# Varying a minibinder against a bacterial zinc-finger protein

The target was a transcription factor zinc-finger domain-containing protein from a Deltaproteobacteria bacterium.

Target sequence: MKCPKCRSDTLADFNIDDVVVNRCSSCDGIWFDAHELSQLLAEDARQVAQLRRGSLREELDGKKGVCPRDHGELLRVYSAVDKSVIVDACPDCRGIWLDGGEFAKLFAARAS

Starting binder sequence: GESIEELEERLEKAFKEAKEKYRKKGKSMKELPKYVFMLFFDIELAENGLVSKEDVKFEIEKAEEILKNQ

The two are predicted to dock like this:
Amino acid sequence: MKCPKCRSDTLADFNIDDVVVNRCSSCDGIWFDAHELSQLLAEDARQVAQLRRGSLREELDGKKGVCPRDHGELLRVYSAVDKSVIVDACPDCRGIWLDGGEFAKLFAARAS
Amino acid sequence: GESIEELEERLEKAFKEAKEKYRKKGKSMKELPKYVFMLFFDIELAENGLVSKEDVKFEIEKAEEILKNQ
């Protein structure tokens, strides 16, 4: 599939148990369908090790993304409660795109 | 209090109603207030304790009022 941000044909399935997310091997961004982010944040660190790698490519910061499901424009949003991470969300399917490194930040923050 | 699942159902209902109103008016979904989409993200964060469920509930109630006034 084409990556929402960098547009390379490098967006591929990443399977953990019965959950499938899509990771871009070119920019390290991750697509989550609705509910999948919370499922992967609850996973063991070794299970999601590849998703925890990467960093934001400078040229992609702030770029408008394209939804891989319906090809519409993604909306850049912040948490209404805590503005620690910027995400891109599809207004039609509610999927979420995290740029490279952003999943790692959220995963680290959930540790108590 | 409401469960996270119940809060998500409230937000889904409000969002679906707003999408239908926008579709009937010929408006783009990008004209919906961005904070509505932020709340779906916040629900996922609340499931893992990254944000307070009570804070998310408060924001959803505000969103319901704004969407009703569309």

All structures and binding effects described here were computed, and none was measured in an experiment.

## 1. F37W + D42V

In the binder's second helix, Phe37 rested on target Leu75 and Pro91, while Asp42 hydrogen-bonded to target Ser79 and the Ala80 backbone. The pair of mutations was predicted to diminish binding, and the starting design remained the running best. No reliable complex emerged. Tryptophan may have been too bulky, and valine could not supply aspartate's side-chain hydrogen bonds.

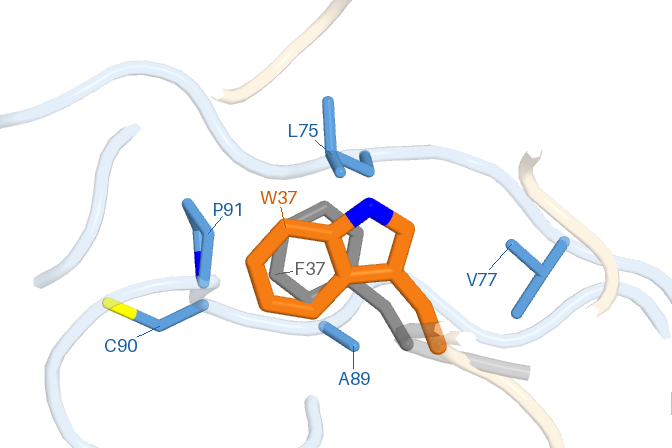
F37W beside target Leu75, Val77 and Pro91, with the old side chain gray, the new one orange and target residues blue. These views use one predicted model apiece and draw its polar contacts as dashes; only those that persist from model to model count as bonds in the text.

## 2. E8D + F37Y + E44A

Binder Glu8, in the first helix, engaged target His35 and Arg94. Phe37 lay against target Leu75 and Pro91, and Glu44 hydrogen-bonded to target His35, Leu37 and Ser38. This variant was predicted to be damaging and was dropped. Its placement was uncertain, but stripping the carboxylate from position 44 was one plausible cause.

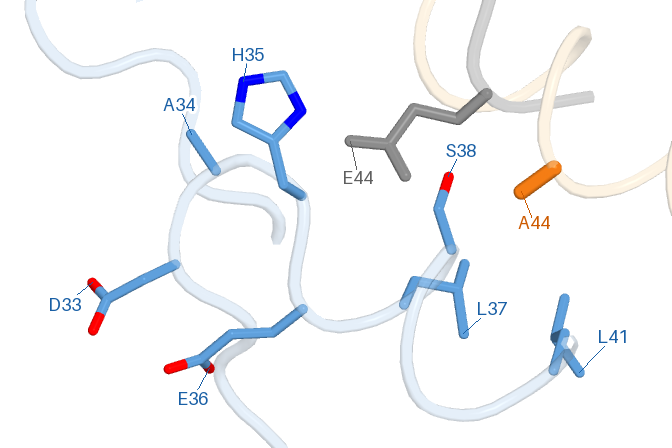
E44A near target His35, Leu37 and Ser38.

## 3. M29F + D42E

Met29, in a binder loop, grazed target Pro91 and Asp92, and Asp42 bonded to target Ser79 and Ala80. Together the mutations were predicted to diminish binding, so neither was kept. The model found no convincing arrangement, leaving it unclear whether the new ring or the longer acid was responsible.

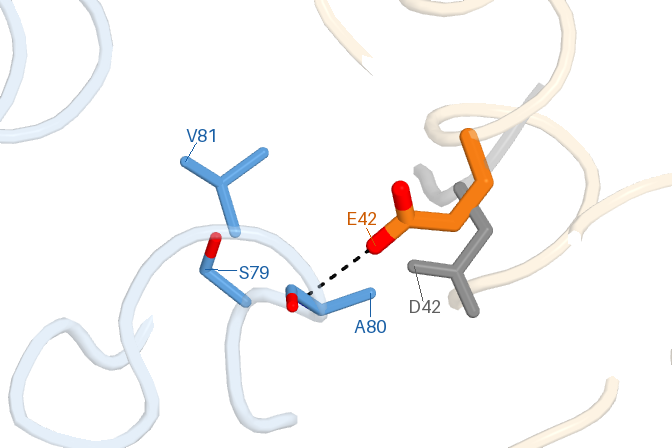
D42E near target Ser79, Ala80 and Val81.

## 4. L45N + E59Q

Binder Leu45, in the second helix, touched target Leu106, and Glu59, in the third, touched target Ala80. The variant was predicted to boost binding and became the running best. The binder shifted, placing Asn45 against target Val81 and leaving Gln59 without a lasting partner. Binder Phe41 gained contact with target Ser38 and Leu41, although Glu8 lost its bonds to target His35 and Arg94. The benefit may have come from this overall reseating.

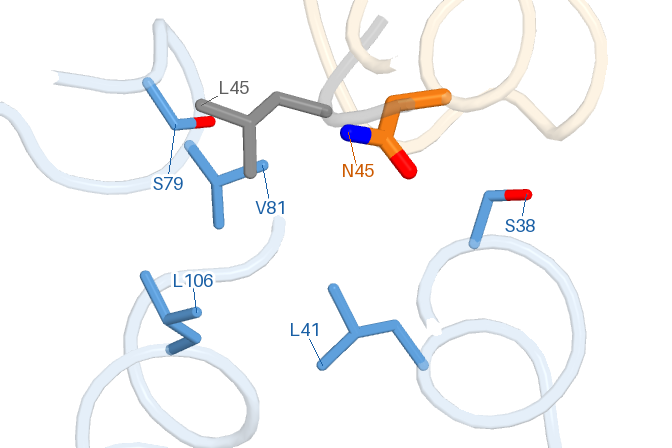
L45N among target Ser38, Val81 and Leu106.

## 5. K30E + K34E + V51A

In the binder's second helix, Lys30 formed a salt bridge with target Glu73 and touched Leu75, while Lys34 lay on target Val77. Val51, in a loop, covered target Ala80 and Val81. These mutations were predicted to be damaging and were discarded. Glu34 still reached target Val77, but Glu30 had no steady partner and Ala51 kept only target Ala80. Reversing the charge opposite Glu73 and shrinking a hydrophobic contact probably both carried a cost.

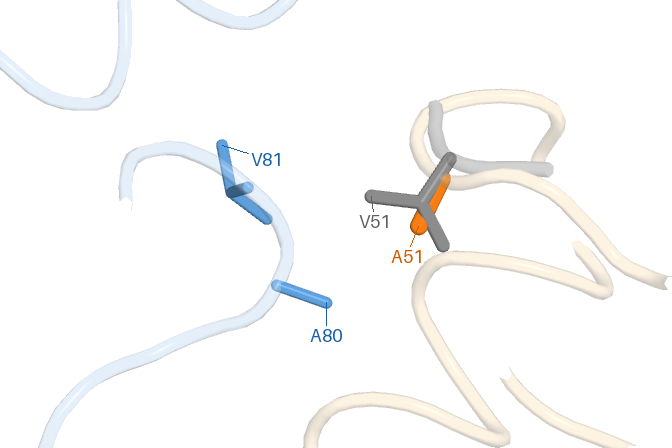
V51A beside target Ala80 and Val81.

## 6. K34I + N45H + V51D

Binder Lys34 contacted target Val77, Asn45 met target Val81, and Val51 lay over target Ala80 and Val81. The combination was predicted to diminish binding sharply and was rejected. No trustworthy complex was obtained, though pressing a charged aspartate against nonpolar side chains could have contributed.

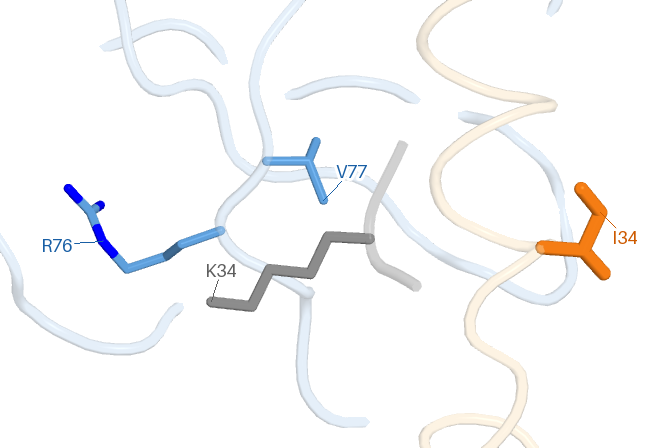
K34I near target Arg76 and Val77, with the variant laid onto the earlier design's pose.

## 7. E44I + N48T

Binder Glu44 hydrogen-bonded to target His35 and Ser38, and Asn48 bonded to the target's Ser38 backbone while touching Ala42. Replacing both was predicted to be highly damaging, and the running best stood. The binder could not be placed with confidence. Like alanine earlier, isoleucine offered no side-chain hydrogen bonds, which suggested that this site needed a polar partner.

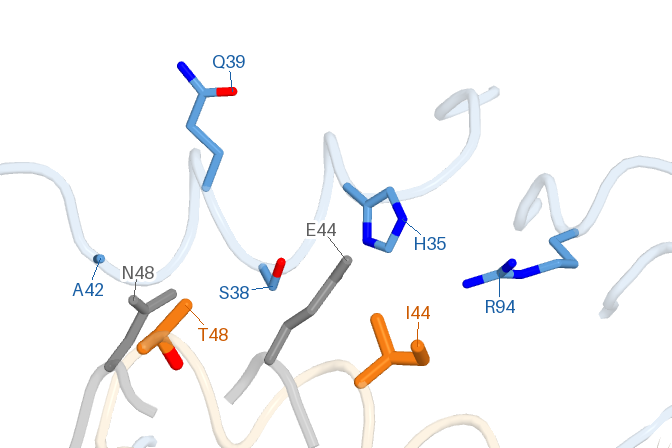
E44I + N48T near target His35, Ser38, Gln39 and Ala42.

## 8. E9R + F37V + E44D

Binder Glu9, in the first helix, had no regular target partner. Phe37 sat on target Leu75 and Pro91, and Glu44 bonded to target His35 and Ser38. This variant was predicted to boost binding greatly and took over as the running best.

Val37 settled against target Val77, Ala89 and Pro91. Asp44 hydrogen-bonded to target His35 and formed a salt bridge with Arg94, which binder Glu8 also engaged again. Arg9 made no steady contact. A compact hydrophobe and a shorter acid apparently fitted this surface better, although their contributions could not be separated.

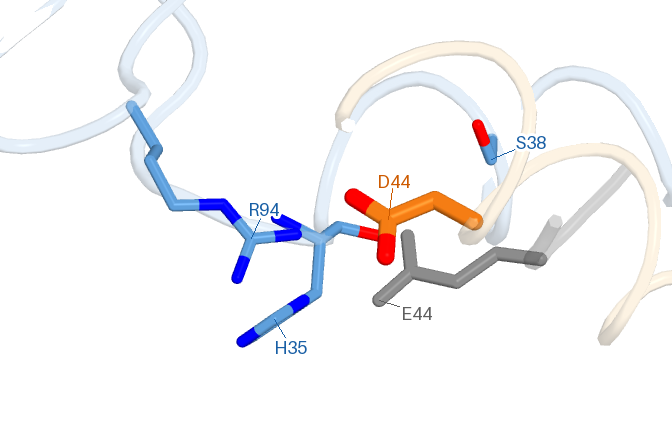
E44D with target His35, Ser38 and Arg94.

## 9. E8G + F40W + G49V

Binder Glu8 paired with target Arg94, and Phe40, in the second helix, leaned on the same arginine. Gly49, in a loop, had no consistent contact. The mutations were predicted to be severely damaging and were not retained. No dependable structure resulted. Glycine removed an acid and may have weakened the first helix, while the two larger side chains may have caused crowding or strain.

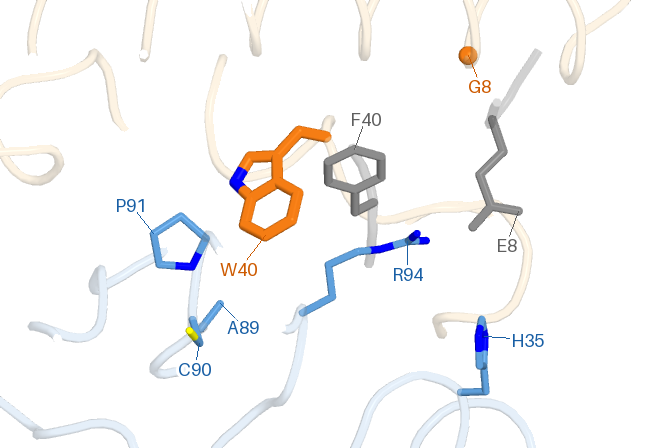
F40W + E8G near target His35, Pro91 and Arg94.

## 10. E12D + F15W

In the binder's first helix, Glu12 formed a salt bridge with target Arg94 and Phe15 brushed target Pro91. The variant was predicted to diminish binding and was set aside. Asp12 kept the salt bridge, and Trp15 hydrogen-bonded to the target's Pro91 backbone. However, binder Lys34 and Val37 both left target Val77, and Phe41 left target Val87. The lost packing may have outweighed the added polar contacts.

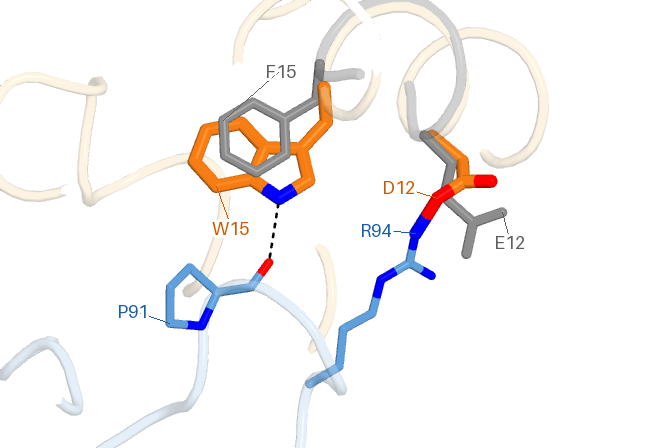
E12D + F15W beside target Pro91 and Arg94.

## 11. P33G + F40Y + F41Q

Along the binder's second helix, Pro33 skimmed target Leu75, Phe40 rested on target Arg94, and Phe41 nestled among target Leu37, Ser79, Val87 and Ile96. The three mutations were predicted to be advantageous, giving a new running best.

Gly33 and Tyr40 kept their predecessors' contacts. Gln41 gave up the hydrophobic cluster and hydrogen-bonded to the backbone of target Tyr78 and Ala80, while binder Asp42 lost its own bond to Ala80. An amide can both donate and accept hydrogen bonds, which may explain why it suited this accessible stretch of backbone.

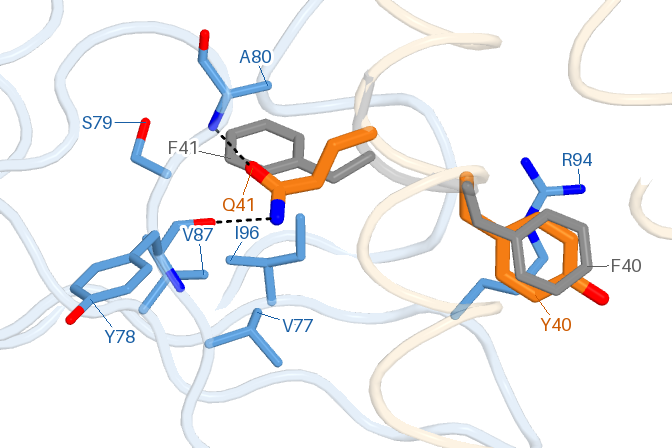
F41Q + F40Y with target Tyr78, Ser79, Ala80 and Arg94.

## 12. F15W + M38Y

Binder Phe15 lay on target Pro91, and Met38, in the second helix, on target Val77. The pair was predicted to be tolerated, leaving binding about the same, and the running best was unchanged. Trp15 again bonded to the target's Pro91 backbone, and Tyr38 lay against target Tyr78 and Ala80. Either both exchanges were roughly even or their effects cancelled.

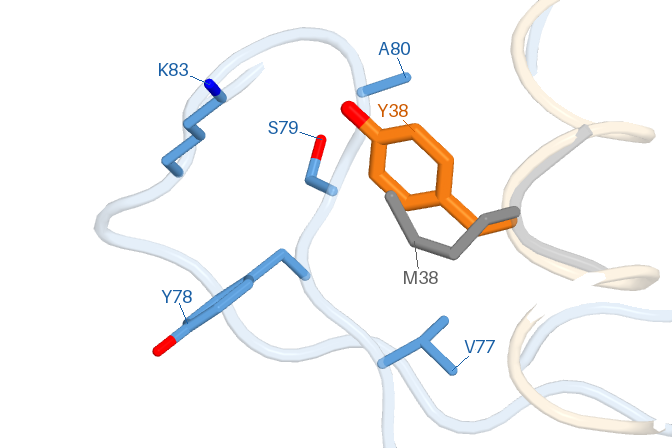
M38Y near target Val77, Tyr78 and Ala80.

## 13. K30R + Q41F + N48Y

Binder Lys30 paired with target Glu73 and touched Leu75, close to the like charge of target Lys64. Gln41 bonded to the backbone of target Tyr78 and Ala80, and Asn48 touched target Ser38 and Gln39. The variant was predicted to diminish binding and was not adopted.

Arg30 kept the salt bridge but lost target Leu75, and Tyr48 additionally reached target Ala42. Phe41 regained its hydrophobic cluster at the expense of glutamine's hydrogen bonds. This hinted again that backbone pairing was worth more here than nonpolar packing.

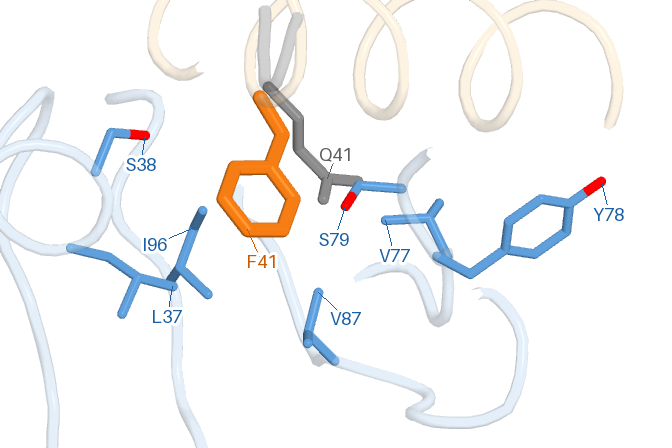
Q41F among target Leu37, Tyr78, Ser79, Val87 and Ile96.

## 14. E8W + E12M + K30E

Binder Glu8 and Glu12 both formed salt bridges with target Arg94, while Lys30 paired with target Glu73 near Lys64. A large drop in binding was predicted, and the variant was abandoned. Trp8 only grazed target Arg94, Met12 had no steady contact, and binder Gln41 lost its backbone bonds. Glu30 found a new partner in target Lys64, but this apparently could not offset the lost charge pairs.

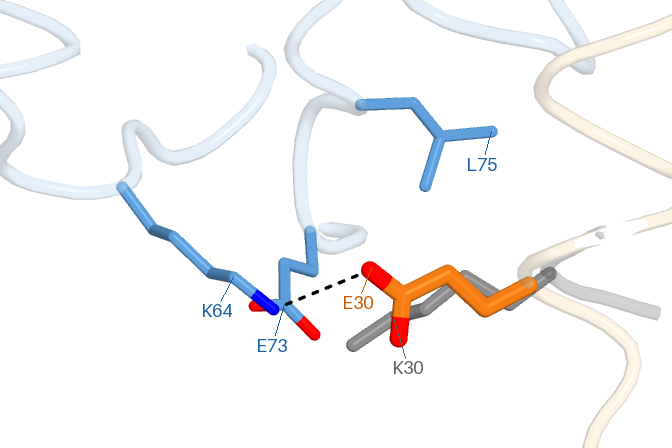
K30E with target Lys64, Glu73 and Leu75.

## 15. E8D + M38Y + D42E

Binder Glu8 paired with target Arg94, Met38 touched target Val77, and Asp42 by now scarcely reached target Ala80. These mutations were predicted to boost binding and were carried forward as the running best.

Asp8 preserved the salt bridge, Tyr38 covered target Tyr78 and Ala80, and the longer Glu42 also met Ala80. Binder Glu12 added packing against target Arg94. Fuller coverage around Ala80 probably helped. Each mutation had already appeared in an unsuccessful or neutral variant, so their value seemed to depend on the surrounding sequence.

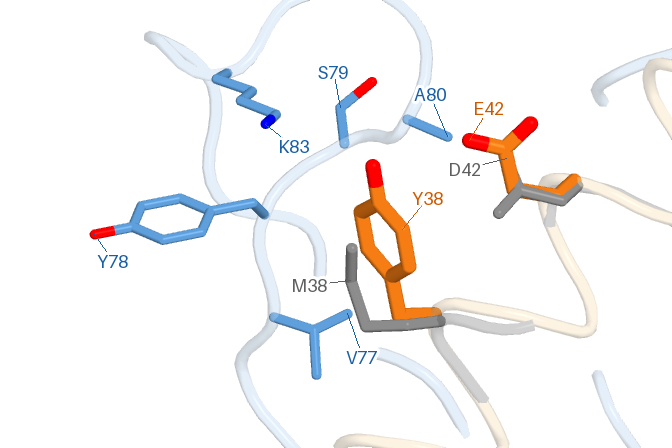
M38Y + D42E beside target Tyr78, Ser79 and Ala80.

## 16. Y38S + D44Q

Binder Tyr38 lay on target Tyr78 and Ala80, and Asp44 linked target His35 and Arg94. Changing both was predicted to be very damaging, so both original residues stayed. Ser38 of the binder made only glancing contact with target Val77. Gln44 bonded to the target's His35 backbone but, being neutral, formed no salt bridge. Losing both aromatic coverage and a charge pair was the likely explanation.

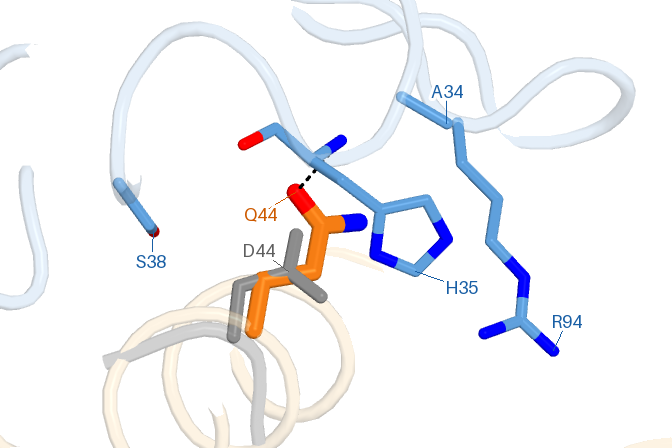
D44Q near target His35, Ser38 and Arg94.

## 17. D8Y + Q41L + N45S

Binder Asp8 paired with target Arg94, Gln41 bonded to the backbone of target Tyr78 and Ala80, and Asn45 hydrogen-bonded to target Ser38. The variant was predicted to diminish binding substantially and was discarded. Ser45 kept a bond to target Ser38, but Leu41 merely touched target Ser79. Tyr8 made little contact, and binder Glu12 also let go of target Arg94. Polar anchors at both sites were thus lost, which probably accounted for the decline.

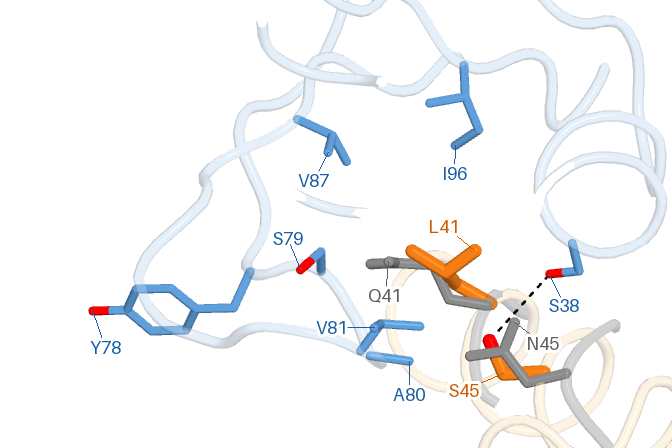
Q41L + N45S near target Ser38, Tyr78, Ser79 and Ala80.

## 18. V37L + N48L + L50T

Binder Val37 sat against target Val77, Ala89 and Pro91. Asn48 touched target Ser38 and Gln39, and Leu50, in a loop, touched target Ala42. This set was predicted to be damaging and was not kept.

Leu37 spread onto target Leu75 and Cys90 as well, but Leu48 kept only target Ser38 and Thr50 lost contact. Binder Asp44 also lost its salt bridge with target Arg94. The larger leucine at position 37 may have nudged the helix out of place, though the other mutations could equally have done so.

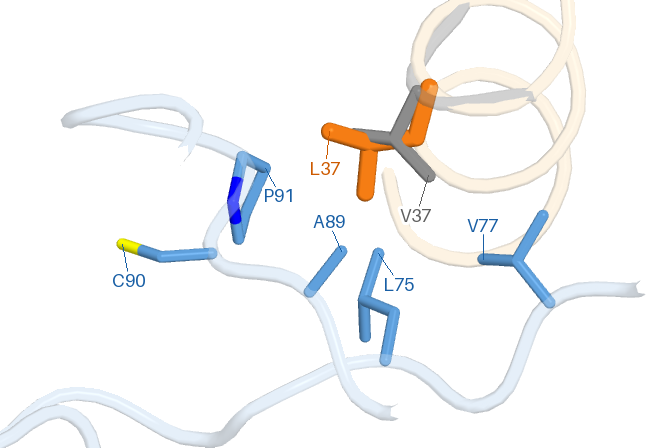
V37L among target Leu75, Val77, Ala89, Cys90 and Pro91.

## The final design and what the target favored

Variant 15 was the best overall, with a confidently modelled interface and much better predicted binding than the start. It carried E8D + E9R + P33G + F37V + M38Y + F40Y + F41Q + D42E + E44D + L45N + E59Q.

Final binder sequence: GESIEELDRRLEKAFKEAKEKYRKKGKSMKELGKYVVYLYQEIDNAENGLVSKEDVKFQIEKAEEILKNQ

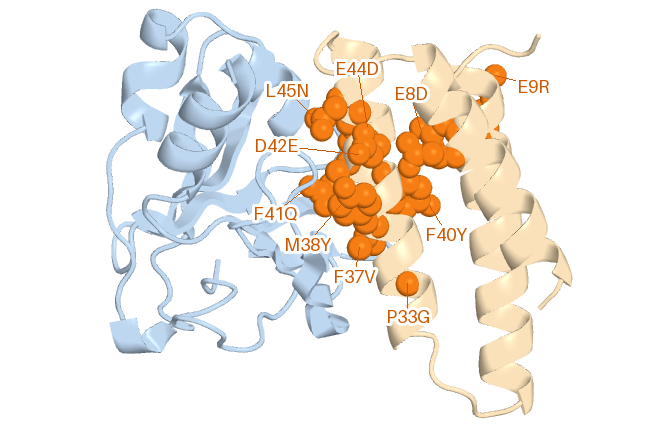
The final complex, with the target pale blue, the binder pale orange and side chains that differ from the start as orange spheres.

Mutations were always tested in groups, so preferences at single positions remained inferences. The predictions favored acids at binder positions 8, 12 and 44 around target Arg94, with Asp44 also bonding to target His35 and Tyr40 lying against the arginine. They favored a small hydrophobe, valine, at binder position 37, facing target Val77, Ala89 and Pro91. Near target Tyr78 and Ala80, they favored glutamine at binder position 41 for backbone hydrogen bonds, supported by packing from Tyr38 and Glu42.

Around this core, binder Lys30 paired with target Glu73, while Phe15 and Lys19 met target Pro91 and Asp92, respectively. Binder Asn45, Asn48 and Leu50 lined the target helix carrying Ser38, Gln39 and Ala42.

On the binder, the predictions argued against neutral residues at 8, 12 or 44, an acid at 30, larger side chains at 37, serine at 38, and hydrophobic replacements for Gln41.